A small protein that binds the side of a larger one has to bury nonpolar surface without stranding the polar and charged groups that lie nearby. The target here, a CBS domain-containing protein from an unclassified Bdellovibrio, posed this problem at a site built from strand, helix and loop, where greasy side chains sat among acids and bases. The binder was a 67-residue miniprotein.

Target sequence: MAKLARDVMSNNVITVSVGTTLADARQVMERNQIRHLPVLDTDEQIVGVLSQRDLLKNANSYHSRVEDFMSRPVVWMAHDLPLHSAIEKMLDLKISSILVGDEENQLIGIVTTDDLLRLLAQSLDKVPRKQTLSTLFDIESLDEIAYKISQTGI

Starting binder: DYYYFRDFSLRRFRLRGRRAFLFIFRRSRAYRRYKRRIFRAAFKELGIVVTYYDPRRGEYIILVVLN

Folding the sequences together gives this model.
Amino acid sequence: MAKLARDVMSNNVITVSVGTTLADARQVMERNQIRHLPVLDTDEQIVGVLSQRDLLKNANSYHSRVEDFMSRPVVWMAHDLPLHSAIEKMLDLKISSILVGDEENQLIGIVTTDDLLRLLAQSLDKVPRKQTLSTLFDIESLDEIAYKISQTGI
Amino acid sequence: DYYYFRDFSLRRFRLRGRRAFLFIFRRSRAYRRYKRRIFRAAFKELGIVVTYYDPRRGEYIILVVLN
């Protein structure tokens, strides 16, 4: 059965506002174990997405504001878009996240490369097999491995 | 194809064989009012919507790409 964007999206989307410093945004990402933050303007409109990659590229910009370094074009999709279409768009546009909206223009989720890697890992684990090194690690170790894979790209 | 309306301009074109619609607004109120209609229409067609504010030109941009 084909999966849809809503089947894999993260529902609890954490945002920051314009004026937030990169240092504060880094703390939000670390505290919540996320790598993408949509940015709201004073009218509560999404005006960009800040990624962990944006933070890493600008290590000396500690006091700078998120709106100075965020990705400005914001890409949106419907919650019922087939997942393969979402993946193709992420590859074509070379982006690591797409926002999911409803018919009321409300942000209801986000699909990230981390979400896709977690889905892949879950799919691979359903194949019957003997005990592996992954069963010897705690749950945090599996997340660390998935994170390392996402850092090497596709 | 460019079209000029009171509240926005619209360009229709093809992007890699897909229909694309570029809306440009100069006023935030008009942008917010029309954004909802545009999203609803695009999502009904399972389209992708890209939003962007250009601070240099003071323009609010919506790009819709359909299948």

Every structure and effect described here was computed, with each outcome resting on a model's assessment of the predicted interface and none on experiment.

## Design 1: position 48

The first mutation put glutamate in place of Ile48, a binder strand residue that lay against the target's Met77 and Lys89. Predicted affinity decreased sharply, and the model found no reliable arrangement for the complex. Although glutamate could in principle pair with lysine, this position probably needed nonpolar contact with the methionine and the lysine's hydrocarbon stem.

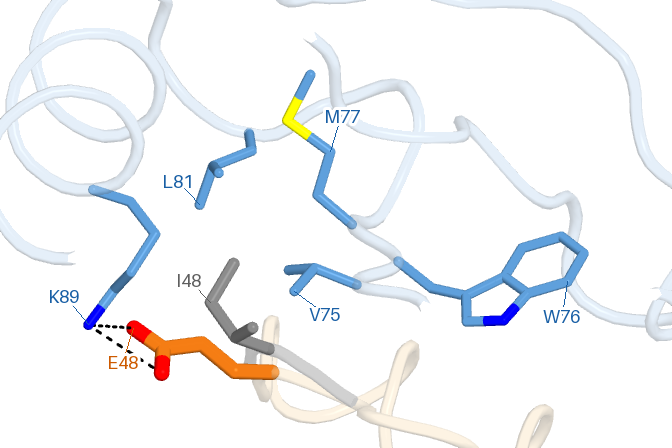
Glutamate in place of Ile48 near target Met77 and Lys89, with the old side chain gray, the new one orange and target residues blue. Dashes in these pictures mark polar contacts in a single prediction; a bond that most other predictions lack is treated as absent in the text.

## Design 2: positions 36 and 43

The binder's helix received alanine in place of Arg36 and isoleucine in place of Phe43. The arginine had formed a salt bridge with target Glu104, while the ring had rested on target Trp76, Met77, Ala78, Gly101 and Asp102. By the model, this design was far less likely to bind, and its placement was uncertain. Loss of either the charge pair or the broad aromatic contact could have been responsible.

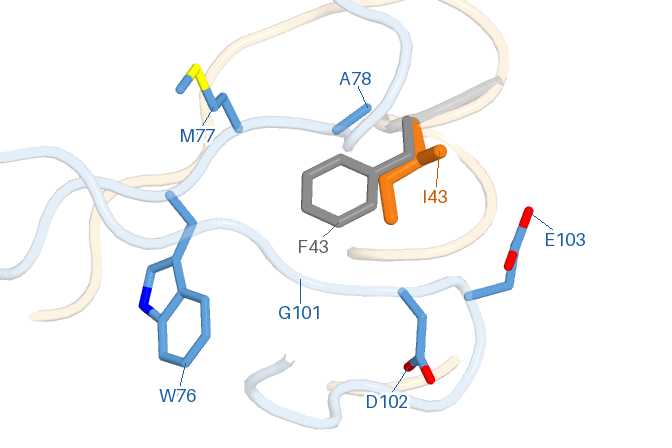
Isoleucine in place of Phe43, laid onto the earlier pose beside target Trp76, Met77, Ala78 and Gly101.

## Design 3: position 40

Glutamine was tried in place of Arg40, another binder helix residue paired with target Glu104. Predicted affinity was essentially unchanged, so the starting design remained the running best. The glutamine touched target Glu103 instead. The salt bridge was apparently dispensable, as exposed charge pairs often are when water competes for both partners.

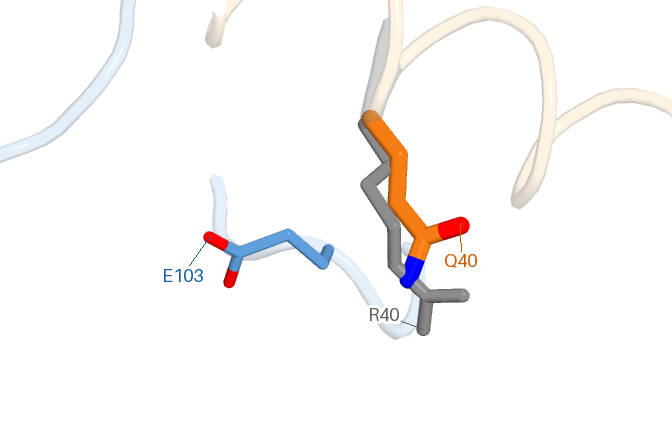
Glutamine in place of Arg40 beside target Glu103, with the old binder laid onto the new pose.

## Design 4: positions 35 and 51

This design had methionine in place of Lys35 and asparagine in place of Thr51. The binder's lysine had hydrogen-bonded to target Gln45 and touched Asn105; its threonine had paired backbone to backbone with target Val74 and hydrogen-bonded to Trp76. The design was predicted to bind worse, with no dependable pose. Methionine lacks lysine's hydrogen-bond donor, and asparagine suits strands less well than threonine, but the two effects could not be separated.

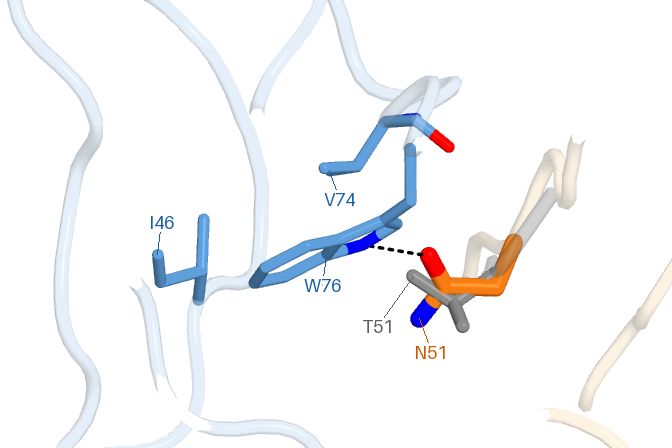
Asparagine in place of Thr51 near target Ile46, Val74 and Trp76.

## Design 5: position 51

Isoleucine in place of Thr51 changed only the binder strand residue that bonded to target Val74 and Trp76. Predicted affinity decreased. The backbone bond survived, but the hydrogen bond to Trp76 gave way to nonpolar contact and the pose shifted. Binder Val50 reached target Val75, while binder Arg32 and Lys35 lost their packing against target Gln45 and Asn105, respectively. The larger, wholly nonpolar side chain may have nudged the helix out of position.

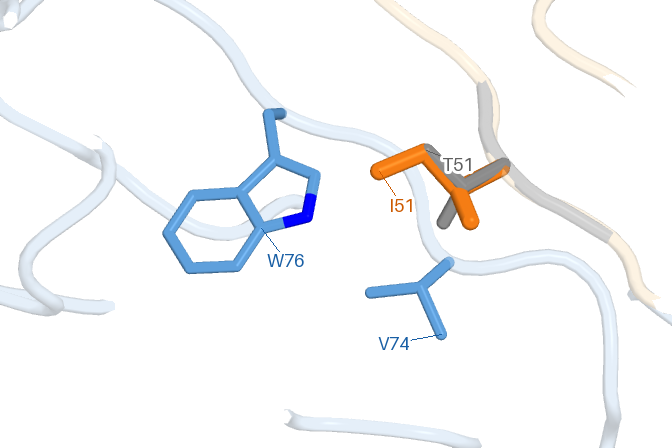
Isoleucine in place of Thr51 beside target Val74 and Trp76, with the old binder laid onto the new pose.

## Design 6: position 43

Isoleucine in place of Phe43 was now tested alone, removing the binder ring that spanned target Trp76 to Ala78, Gly101 and Asp102. The design was predicted to bind much worse, and again the model could not place it with confidence. This mutation was therefore sufficient to account for the loss in design 2. A short, branched side chain probably could not cover the surface reached by a flat ring.

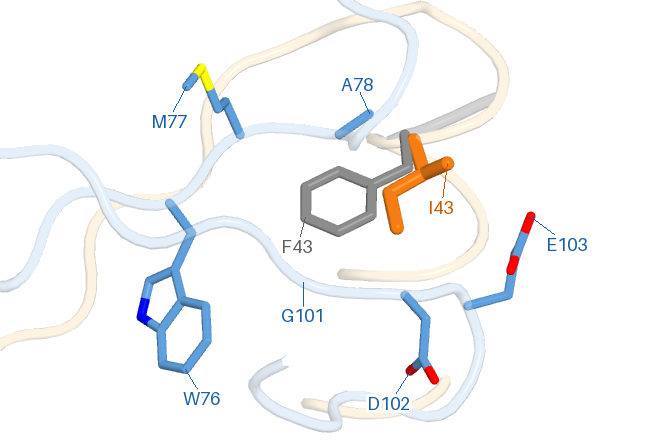
Isoleucine in place of Phe43, overlaid on the earlier pose with target Trp76, Met77, Ala78 and Asp102.

## Design 7: position 50

The binder strand took threonine in place of Val50, which had leaned on target Pro73. By the model, the design was more likely to bind, and it became the running best. Threonine has nearly the shape of valine, with a hydroxyl replacing a methyl, and it kept the proline contact. No new interaction explained the gain.

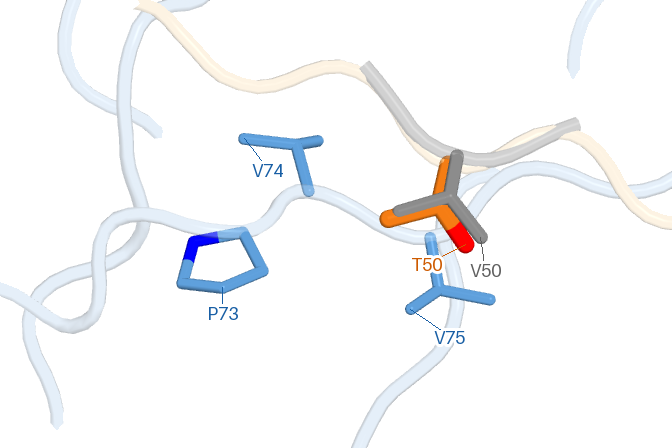
Threonine in place of Val50 alongside target Pro73, Val74 and Val75.

## Design 8: positions 18 and 49

Two binder strands changed together, with tyrosine in place of Arg18 and isoleucine in place of Val49. The arginine had stood near the like charge of target Lys89, and the valine had shared a backbone hydrogen bond with target Trp76. Predicted affinity increased, and both mutations joined Thr50 in the running best.

Tyr18 lay against target Lys89 and Asp92 and hydrogen-bonded to the aspartate, while Ile49 kept the backbone bond. Binder Leu15 and Val65 now met target Leu93, and binder Thr50 met Val75. The Lys35 contact with target Asn105, the Arg36 contact with Glu104 and the Thr51 bond to Trp76 disappeared. Exchanging repulsion for a hydrogen bond plausibly helped, although neither mutation was tested alone.

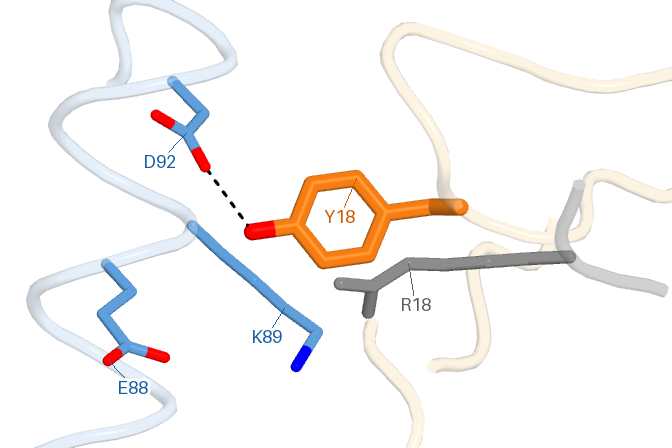
Tyrosine in place of Arg18 near target Glu88, Lys89 and Asp92.

## Design 9: position 39

Leucine was introduced in place of Phe39, whose ring extended from the binder helix to target Trp76 and Asn105. The design was predicted to bind worse than the running best. Leucine still touched the asparagine but no longer reached the tryptophan, suggesting that nonpolar character was not enough without the ring's size and shape.

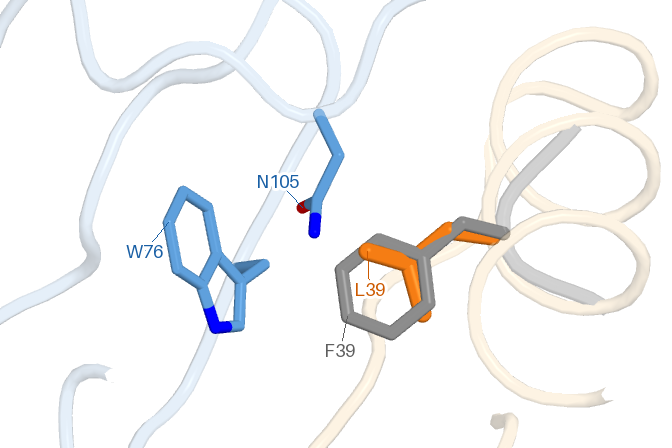
Leucine in place of Phe39 with target Trp76 and Asn105.

## Design 10: position 47

The next design carried leucine in place of Gly47, a binder loop residue that only grazed target Trp76, Met77 and Ala78. Predicted affinity decreased steeply, and no convincing pose emerged. Such faint contacts did not explain the loss. Glycine can adopt backbone angles unfavorable to other residues, and the turn from helix into strand may have required them.

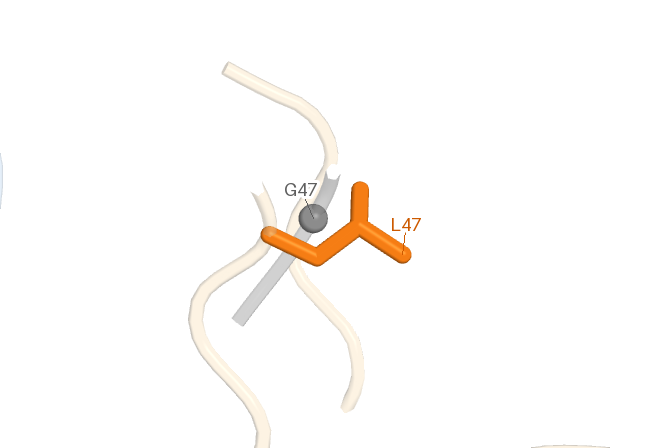
Leucine in place of Gly47, laid onto the earlier pose, with no target residue close enough to be drawn.

## Design 11: position 67

At the binder's C-terminus, arginine went in place of Asn67, which had hydrogen-bonded to target Lys89. The model judged this design much less likely to bind. The arginine formed a salt bridge with target Glu88, but the bond to Lys89 was gone. Bringing positive charge back near that lysine may have added to the cost.

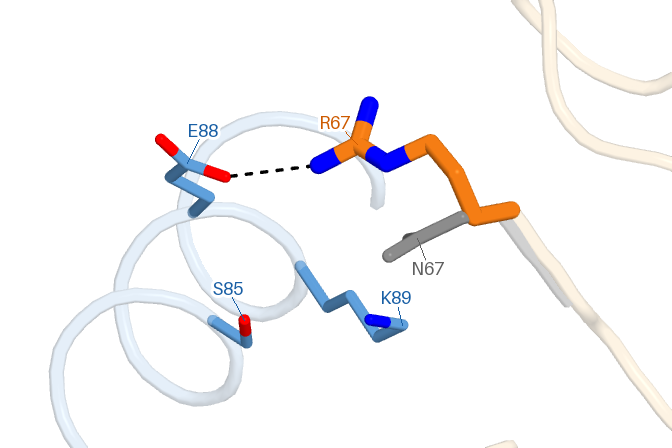
Arginine in place of Asn67 near target Ser85, Glu88 and Lys89.

## Design 12: position 39

Histidine in place of Phe39 set a different binder ring at the contact with target Trp76 and Asn105. Predicted affinity decreased. Histidine touched both residues, so the contacts alone did not account for the result. Together with the leucine variant, it suggested that this position preferred a side chain both aromatic and nonpolar.

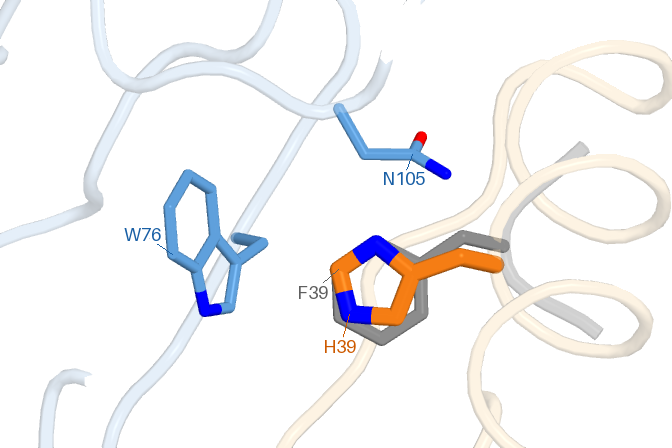
Histidine in place of Phe39 with target Trp76 and Asn105.

## Design 13: positions 48 and 49

The binder strand received tryptophan in place of Ile48, which touched target Lys89, and lysine in place of Ile49, whose backbone bonded to target Trp76. This design was predicted to bind far worse, and its position on the target was left in doubt. Tryptophan may have been too bulky, or lysine may have supported the strand less well than a branched residue; the pair could not distinguish these explanations.

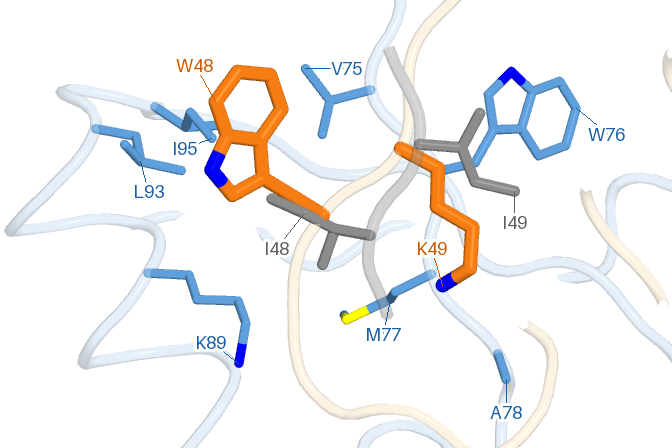
Tryptophan in place of Ile48 and lysine in place of Ile49, laid onto the earlier pose near target Trp76, Met77, Lys89 and Leu93.

## Design 14: position 18

Phenylalanine in place of Tyr18 removed just the hydroxyl from the binder residue that touched target Lys89 and hydrogen-bonded to Asp92. The decrease in predicted affinity was large. The remaining ring scarcely brushed Lys89, and binder Val65 lost contact with target Leu93. The hydroxyl thus appeared to anchor the ring and help seat this side of the binder.

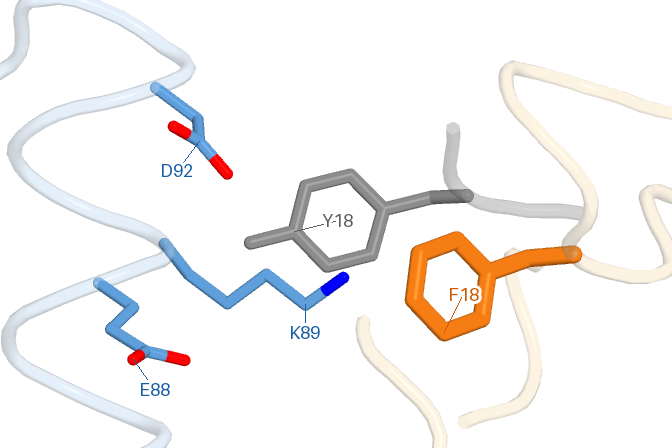
Phenylalanine in place of Tyr18 near target Glu88, Lys89 and Asp92.

## Design 15: position 65

Alanine in place of Val65 shortened a binder strand residue that rested against target Leu93. By the model, the design was far less likely to bind. Alanine made no persistent target contact, and binder Leu15, Tyr18 and Thr50 lost their packing against target Leu93, Asp92 and Val75, respectively. New contacts from binder Tyr18 to target Lys89, Arg40 to Glu104 and Ile48 to Met77 did not compensate. Valine probably held together a small hydrophobic cluster around Leu93.

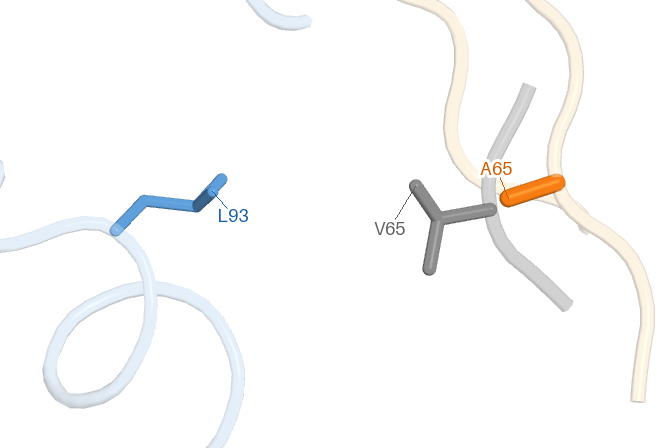
Alanine in place of Val65 opposite target Leu93.

## Design 16: position 46

The binder loop took tryptophan in place of Leu46, which had touched target Asp80 and Leu81. The design was predicted to bind better and became the running best. Tryptophan kept those contacts, extended to target Pro82 and hydrogen-bonded to Asp80. With its broad face and ring NH, the indole seemed well matched to a loop offering both nonpolar surface and an acid.

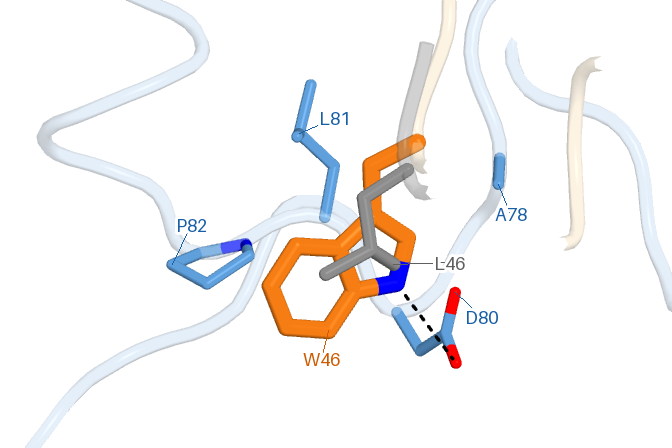
Tryptophan in place of Leu46 beside target Ala78, Asp80, Leu81 and Pro82.

## Design 17: positions 11 and 46

This design combined leucine in place of Arg11, a binder strand residue without lasting target contact, with glycine in place of Trp46, which had engaged target Asp80, Leu81 and Pro82. Predicted affinity decreased greatly. Leu11 likewise made no steady contact, and Gly46 only skimmed target Leu81 and Lys89. Losing the indole was the likelier cause, though an effect of Leu11 on the binder's fold could not be excluded.

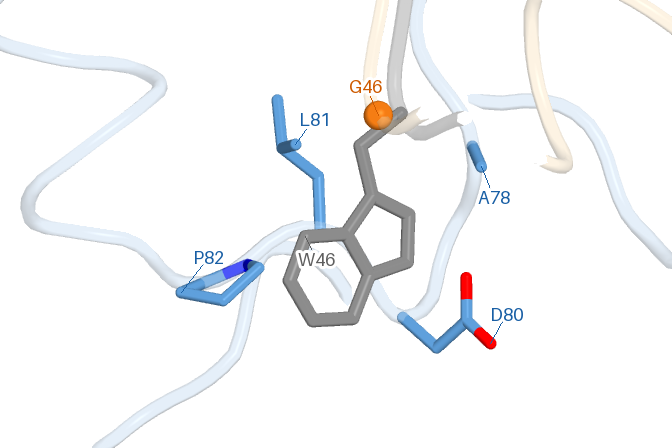
Glycine in place of Trp46 beside target Ala78, Asp80, Leu81 and Pro82.

## The preferences of the site

Design 16 was the best overall, carrying Tyr18, Trp46, Ile49 and Thr50. It had a confidently modelled interface and was predicted to bind far better than the start.

Final binder: DYYYFRDFSLRRFRLRGYRAFLFIFRRSRAYRRYKRRIFRAAFKEWGIITTYYDPRRGEYIILVVLN

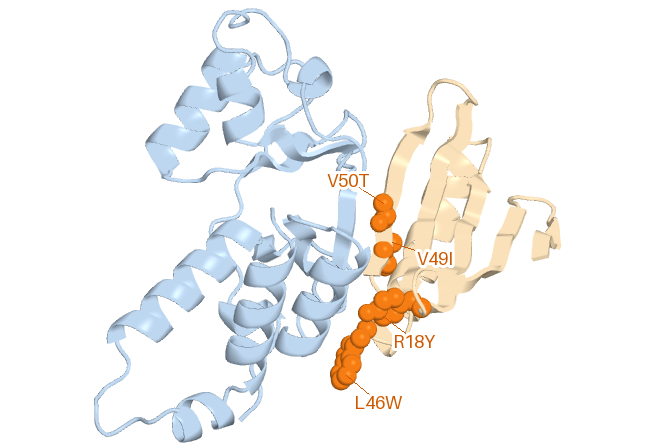
The final complex, with the target pale blue, the binder pale orange and side chains that differ from the start shown as orange spheres.

The predictions favored a binder strand paired through the backbones of residues 49 and 51 with target Trp76 and Val74, with isoleucine retained at 48 and threonine at 50 and 51. From the binder helix, phenylalanines at 39 and 43 covered the region around target Trp76, while binder Val65 and Leu15 met target Leu93. Where the target mixed nonpolar surface with an acid, the preferred binder residue was a ring able to donate a hydrogen bond: tyrosine at 18 for Asp92 and tryptophan at 46 for Asp80.

The model disfavored shrinking these binder side chains at 39, 43 and 65, removing the hydroxyl at 18, putting an acid at 48, or replacing Gly47 with a bulky residue. Near target Lys89 it preferred neutral asparagine to arginine at binder position 67. Salt bridges counted for little at positions 40 and 67, and the predictions instead favored close-fitting side chains with well-placed hydrogen bonds.